A glutamine set in a helix, with a tyrosine beside it and charged residues around it, marks the site that a nanobody (VHH) is modelled to occupy on a GatB/YqeY domain-containing protein from Gemmatimonadota. Nothing here is measured: the structures are computed, and every effect on binding is judged from how the predicted interface was rated.

Target sequence: MRSQARSGSASSMPLSGKTAAGHGRHVPPDPSLADTLQAALATSRKAQEKDRTLLLGTLLAEVKNRRIELRRDLTEDEVIDVFRKAIKIRDDAAGQYEQGRRPELAEKERAEIKIIESFLPPPPAPEEIRAVVRQVVASGATDLGRVMGQVMPQFKGRVDGRVINRIVREELEAR

Starting nanobody: QVQLVESGGGLVQPGRSLRLSCAASGYISDIYNTAWYRQAPGKQRELVASIFSGGGTNYADSVKGRFTISRDNGKNTVYLQMNSLKPEDTAVYYCNVNAEGYWGQGTQVTVSS

Residues are numbered sequentially along each chain, not by an antibody scheme. In the starting model, binder CDR1 lies against target K85, I89 and D92, while CDR2 covers A93, the glutamine Q96 and the tyrosine Y97. Each trial alters the best design so far, called the parent.

Trial 1 makes N33L in CDR1, where the asparagine hydrogen-bonds to target D92 and to the backbone of target I89. The change is expected to reduce affinity and is dropped. No reliable binding pose emerges, probably because leucine, though similar in size, cannot make the amide's hydrogen bonds.

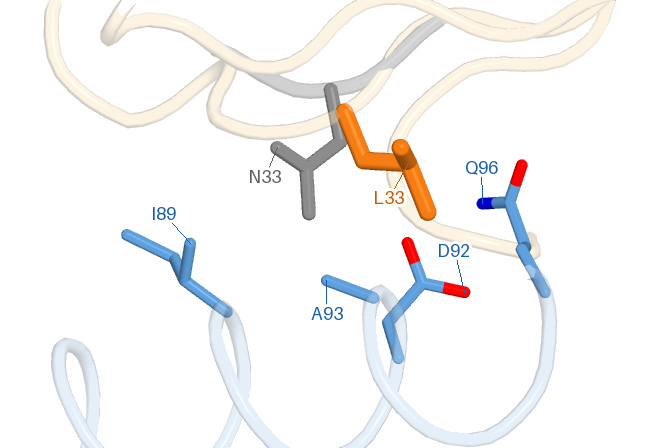
N33L is overlaid on the parent's pose near target I89, D92, A93 and Q96, with the old side chain gray, the new one orange and target residues blue. Only one of the repeated predictions is pictured each time, with dashes for its possible hydrogen bonds; a bond that most other predictions lack is treated as absent in the text.

Trial 2 makes S53Y in CDR2, where the serine only grazes target I89. This is expected to enhance affinity, and the variant becomes the parent. The tyrosine rests against target I89, R90 and E109 and hydrogen-bonds to R90 and E109. Its ring appears to fill space beyond the serine's reach while carrying a hydroxyl to polar partners.

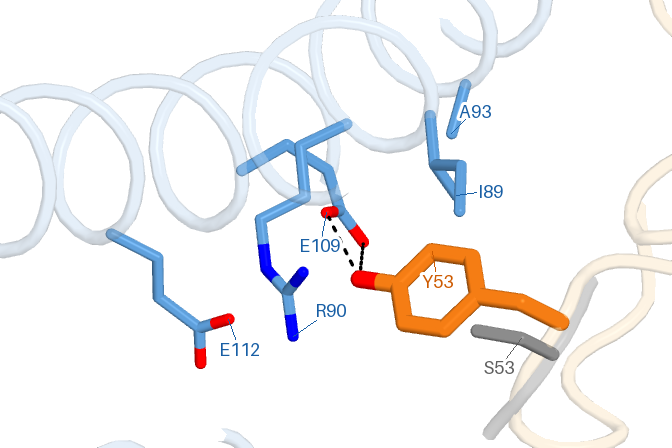
S53Y is shown with target I89, R90, A93 and E109.

Trial 3 makes N58D, replacing a CDR2 amide that contacts target Y97 and hydrogen-bonds to the backbone of target Q96. A large reduction in affinity is expected, so the parent stays. The aspartate keeps the Y97 contact and forms a salt bridge with target R102, but the pose shifts. Binder Y32 and Y37 gain contacts with target K88 and Q99, respectively, while binder Y53 loses its hold on E109 and its packing against R90. Those losses may outweigh the new charge pair.

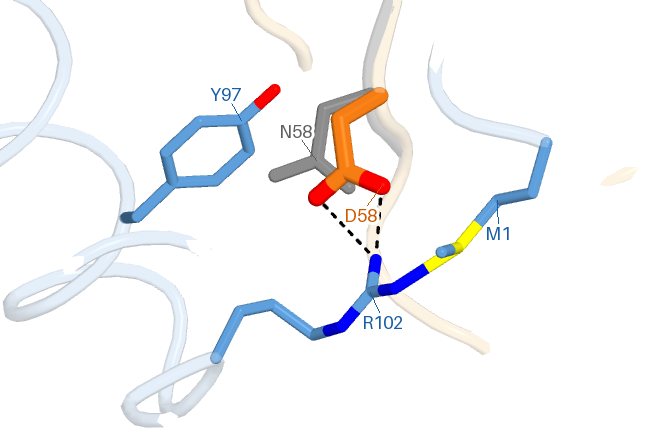
N58D is shown near target Y97 and R102, with the parent overlaid on the new pose.

Trial 4 introduces G56P at a CDR2 glycine that lightly touches target Y97. It is expected to reduce affinity sharply and is discarded. The nanobody cannot be placed with confidence, perhaps because the loop needs a backbone shape that glycine permits and proline forbids.

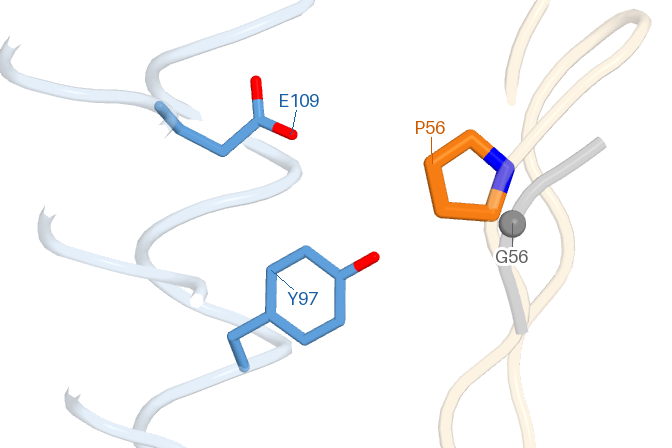
G56P is overlaid on the parent's pose beside target Y97 and E109.

Trial 5 makes N33G, removing the side chain that bonds to target I89 and D92. Predicted affinity falls steeply, and the parent stands. The model finds no dependable pose. Like leucine, glycine lacks the amide, and it probably also leaves a gap against the helix.

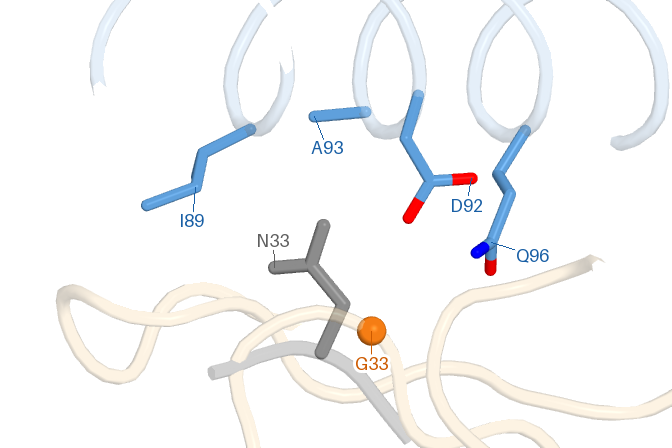
N33G is overlaid on the parent's pose near target I89 and D92.

Trial 6 combines D30W/S50T/G56F. In the parent, binder D30 forms a salt bridge with target K85, S50 hydrogen-bonds to target Q96, and G56 grazes target Y97. The set is expected to reduce affinity greatly and is rejected. Its pose is uncertain; a lost charge pair and crowding in CDR2 are both plausible causes, but they cannot be separated.

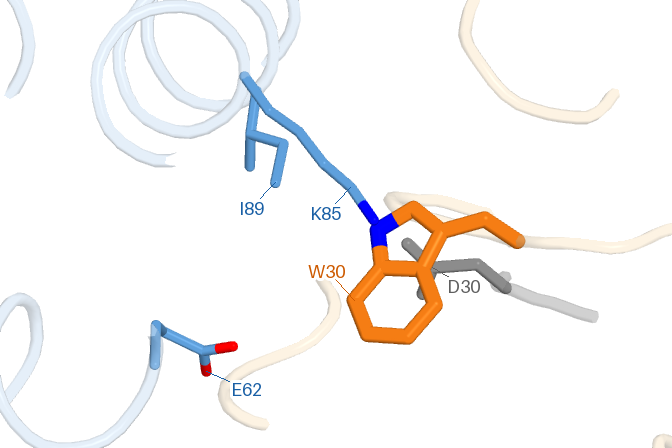
D30W is overlaid on the parent's pose near target E62, K85 and I89.

Trial 7 makes D30H/Y32M/Y53R. Binder D30 pairs with target K85, Y32 lies against target K85 and I89, and Y53 engages target I89, R90 and E109. Much lower affinity is expected, and the parent is kept. Neither new CDR1 residue holds a steady contact. The arginine still lies against I89 and R90 and forms salt bridges with target E109 and E112, but its positive charge sits near that of R90. This repulsion and the lost CDR1 contacts may together outweigh the bridges.

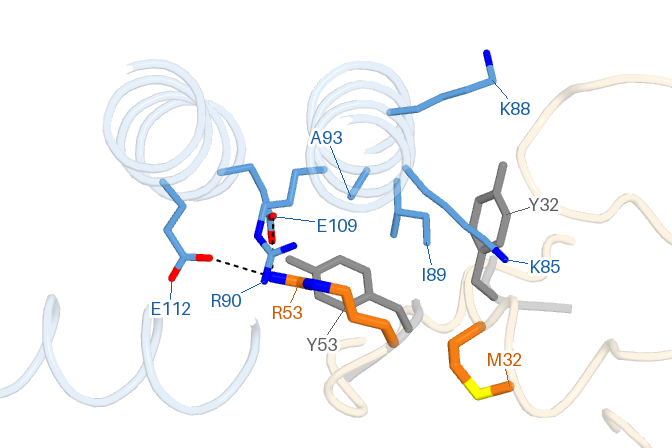
Y53R and Y32M are shown with target K85, I89, R90, E109 and E112.

Trial 8 makes N58W/E100Q, where binder N58 contacts target Q96 and Y97 and E100 in CDR3 just reaches target K88. The pair is expected to reduce affinity strongly and is set aside. No convincing pose results. Tryptophan may be too bulky here, although removing a negative charge near K88 could also contribute.

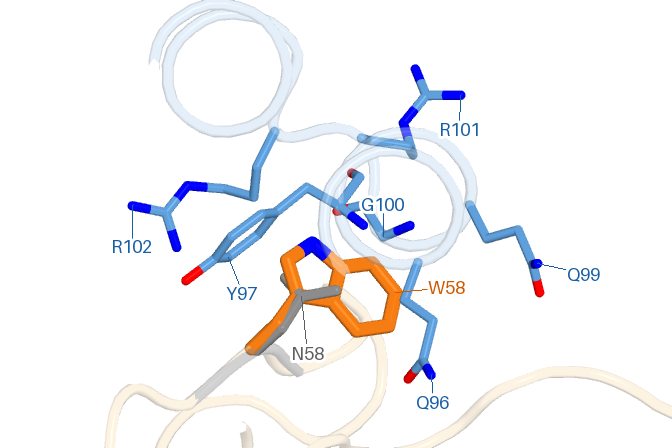
N58W is overlaid on the parent's pose near target Q96, Y97 and R102.

Trial 9 makes N33M/Y53D, replacing the binder's amide that bonds to target I89 and D92 and its ring against target I89, R90 and E109. The expected reduction in affinity is large, and neither change is kept. The binding mode is unresolved, plausibly because both sets of contacts are forfeited and the aspartate would face the negative E109.

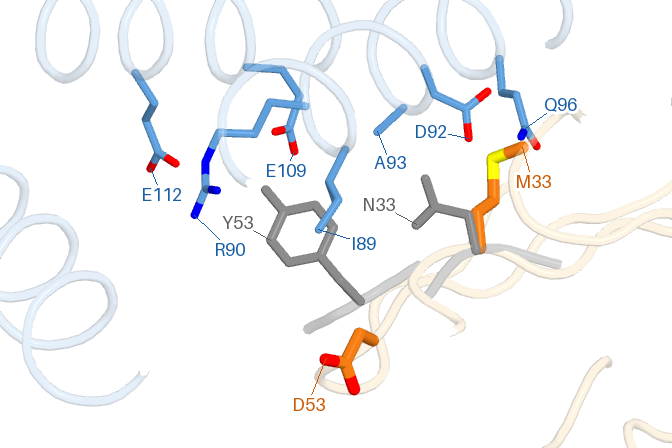
Y53D and N33M are overlaid on the parent's pose near target I89, R90, D92 and E109.

Trial 10 combines Y32R/S50E/G56L. Binder Y32 contacts target K85 and I89, S50 bonds to target Q96, and G56 skims target Y97. Together they are expected to reduce affinity severely, leaving the parent in place. With no trustworthy pose, the cause is open: arginine would sit near target lysines, and the larger CDR2 side chains may not fit.

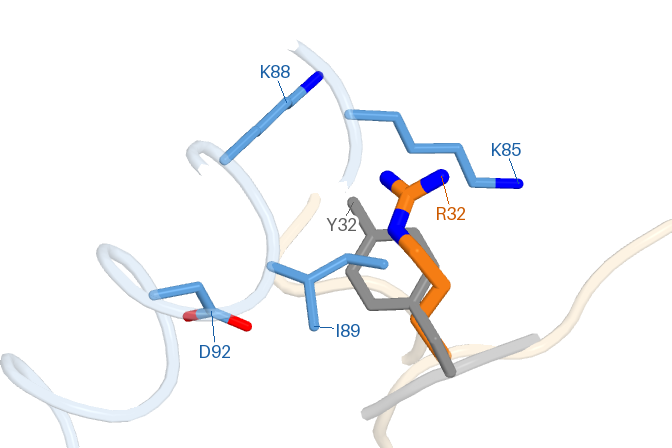
Y32R is overlaid on the parent's pose near target K85, K88, I89 and D92.

Trial 11 makes F52Q at the CDR2 ring that covers target A93, Q96 and Y97. A steep loss of affinity is predicted, so the phenylalanine stays. The variant has no well-defined pose. A flexible, polar glutamine is probably a poor substitute for a flat hydrophobic surface over the small A93 and beside Y97.

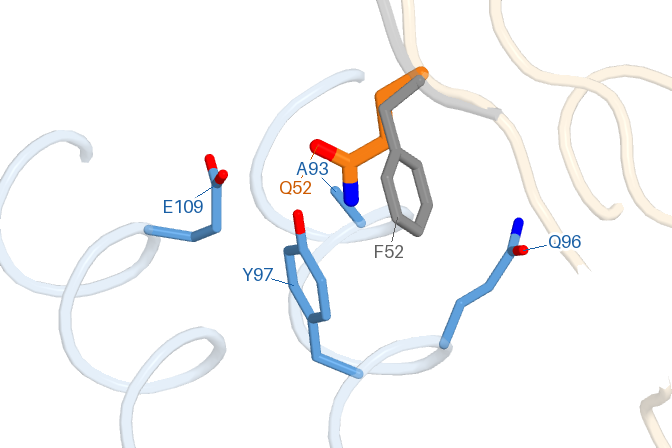
F52Q is overlaid on the parent's pose near target A93, Q96 and Y97.

Trial 12 makes Y53N at the tyrosine contacting target I89, R90 and E109. This is expected to reduce affinity greatly and is not retained. The model cannot settle on a pose. Asparagine is probably too short to reproduce the ring's contacts, but that is an incomplete explanation, since the starting design docks with serine here.

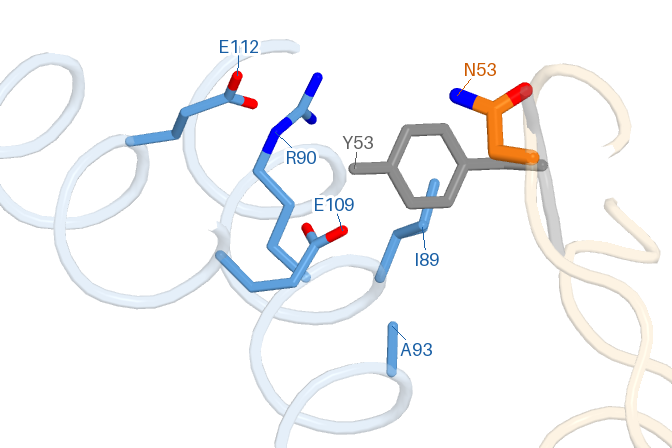
Y53N is overlaid on the parent's pose near target I89, R90 and E109.

Trial 13 makes G56M at the glycine bordering target Y97. Expected affinity is far lower, and the parent remains. As with proline, no reliable pose is found, which suggests that this position needs either glycine's backbone freedom or its lack of a side chain.

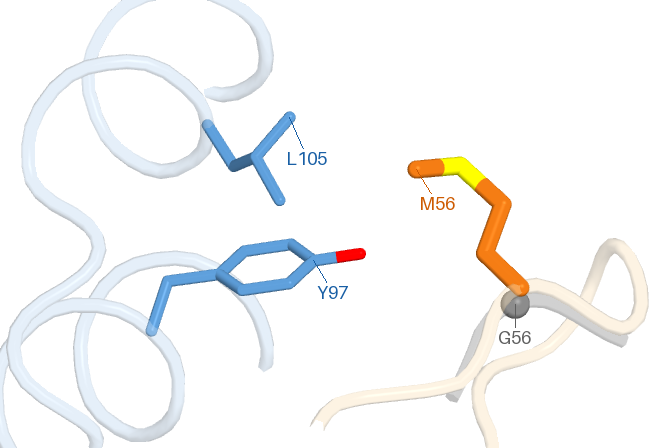
G56M is shown with target Y97 and L105.

Trial 14 makes T57I/N58I. Binder T57 brushes target Y97 and R102, while N58 contacts Y97 and bonds to the backbone of target Q96. The pair is expected to enhance affinity and is carried forward. Binder I57 makes no lasting contact, and I58 lies against Y97 without the hydrogen bond. A compact hydrophobic side chain may suit that ring better than a polar, charged or bulky one, though neither change is tested alone.

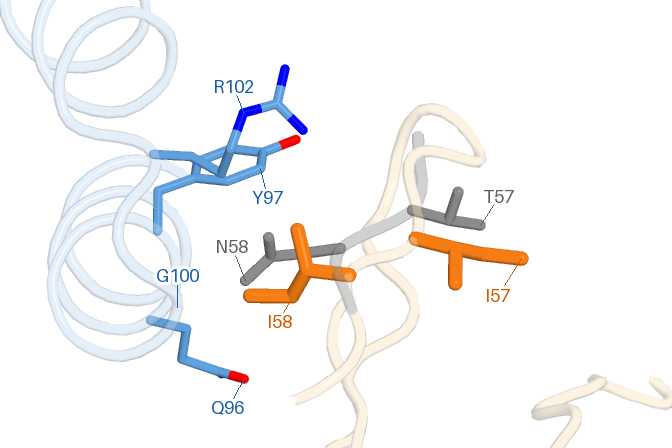
N58I and T57I are shown with target Q96, Y97 and R102.

Trial 15 makes I31D/T34Q/G101Q. Binder I31 in CDR1 and G101 in CDR3 have no stable target contact, and T34 in CDR1 only brushes target Q96. Enhanced affinity is expected, and this variant becomes the parent. Binder D31 and Q34 make no steady contact, and Q101 merely grazes target K88, so direct contacts do not explain the gain.

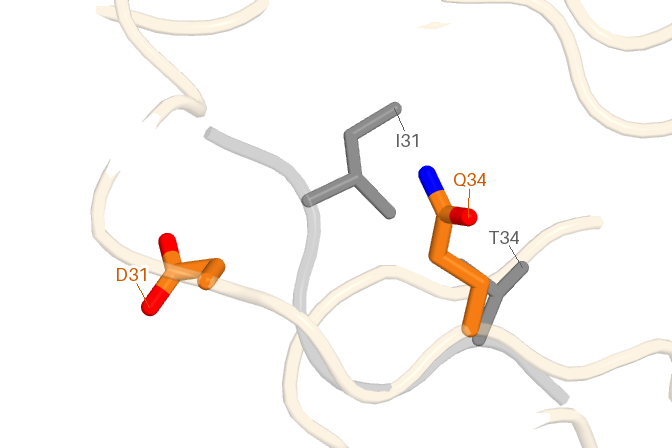
I31D and T34Q are shown with no target residue near enough to draw.

Trial 16 makes Y32W/F52K. In this parent, binder Y32 only skims target I89, while F52 still covers target A93, Q96 and Y97. The changes are expected to reduce affinity sharply and are dropped. No credible pose forms. Burying a lysine in place of the phenylalanine is a likely cause, consistent with F52Q, but the tryptophan may add to it.

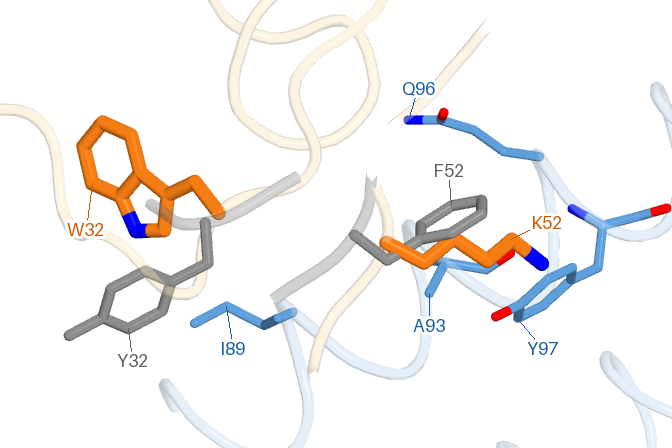
F52K and Y32W are overlaid on the parent's pose near target I89, A93, Q96 and Y97.

Trial 17 makes Y27S at a CDR1 tyrosine in marginal contact with target K85. Affinity is expected to stay about level, and the parent is retained. The serine has no persistent contact, suggesting that the ring contributes little at this edge.

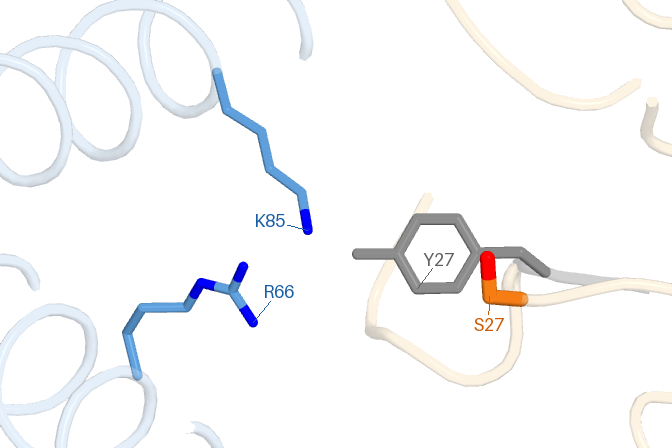
Y27S is shown with target R66 and K85.

The best design comes from trial 15 and carries I31D/T34Q/S53Y/T57I/N58I/G101Q. Together these changes are expected to enhance affinity greatly over the start, although the interface is predicted with only moderate confidence.

Final nanobody: QVQLVESGGGLVQPGRSLRLSCAASGYISDDYNQAWYRQAPGKQRELVASIFYGGGIIYADSVKGRFTISRDNGKNTVYLQMNSLKPEDTAVYYCNVNAEQYWGQGTQVTVSS

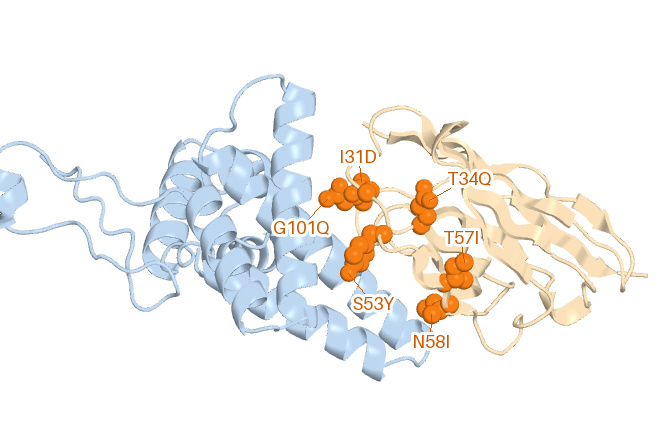
The final complex is shown with the target pale blue, the binder pale orange and side chains that differ from the start as orange spheres.

The predictions favor a binder that covers the target helix from I89 to Y97 with aromatic and hydrophobic CDR2 side chains. Binder F52 lies over target A93, Q96 and Y97, and I58 flanks Y97. Binder Y53 spans target I89, R90 and A93 and hydrogen-bonds to E109.

Polar contacts surround this patch, and the best supported is binder N33, whose amide bonds to target D92 and the I89 backbone. In the final model, binder S50 also bonds to target Q96, framework Y37 and L47 meet target Q99, the A99 backbone bonds to target D92, and E100 pairs with target K88, though no trial isolates these contacts.

The predictions argue against replacing binder N33 or G56, and against exchanging the rings at 52 and 53 for amide or charged side chains. They also caution against judging a change by its new salt bridges, since the variants that gain them at binder positions 53 and 58 lose other contacts and are expected to bind far more weakly.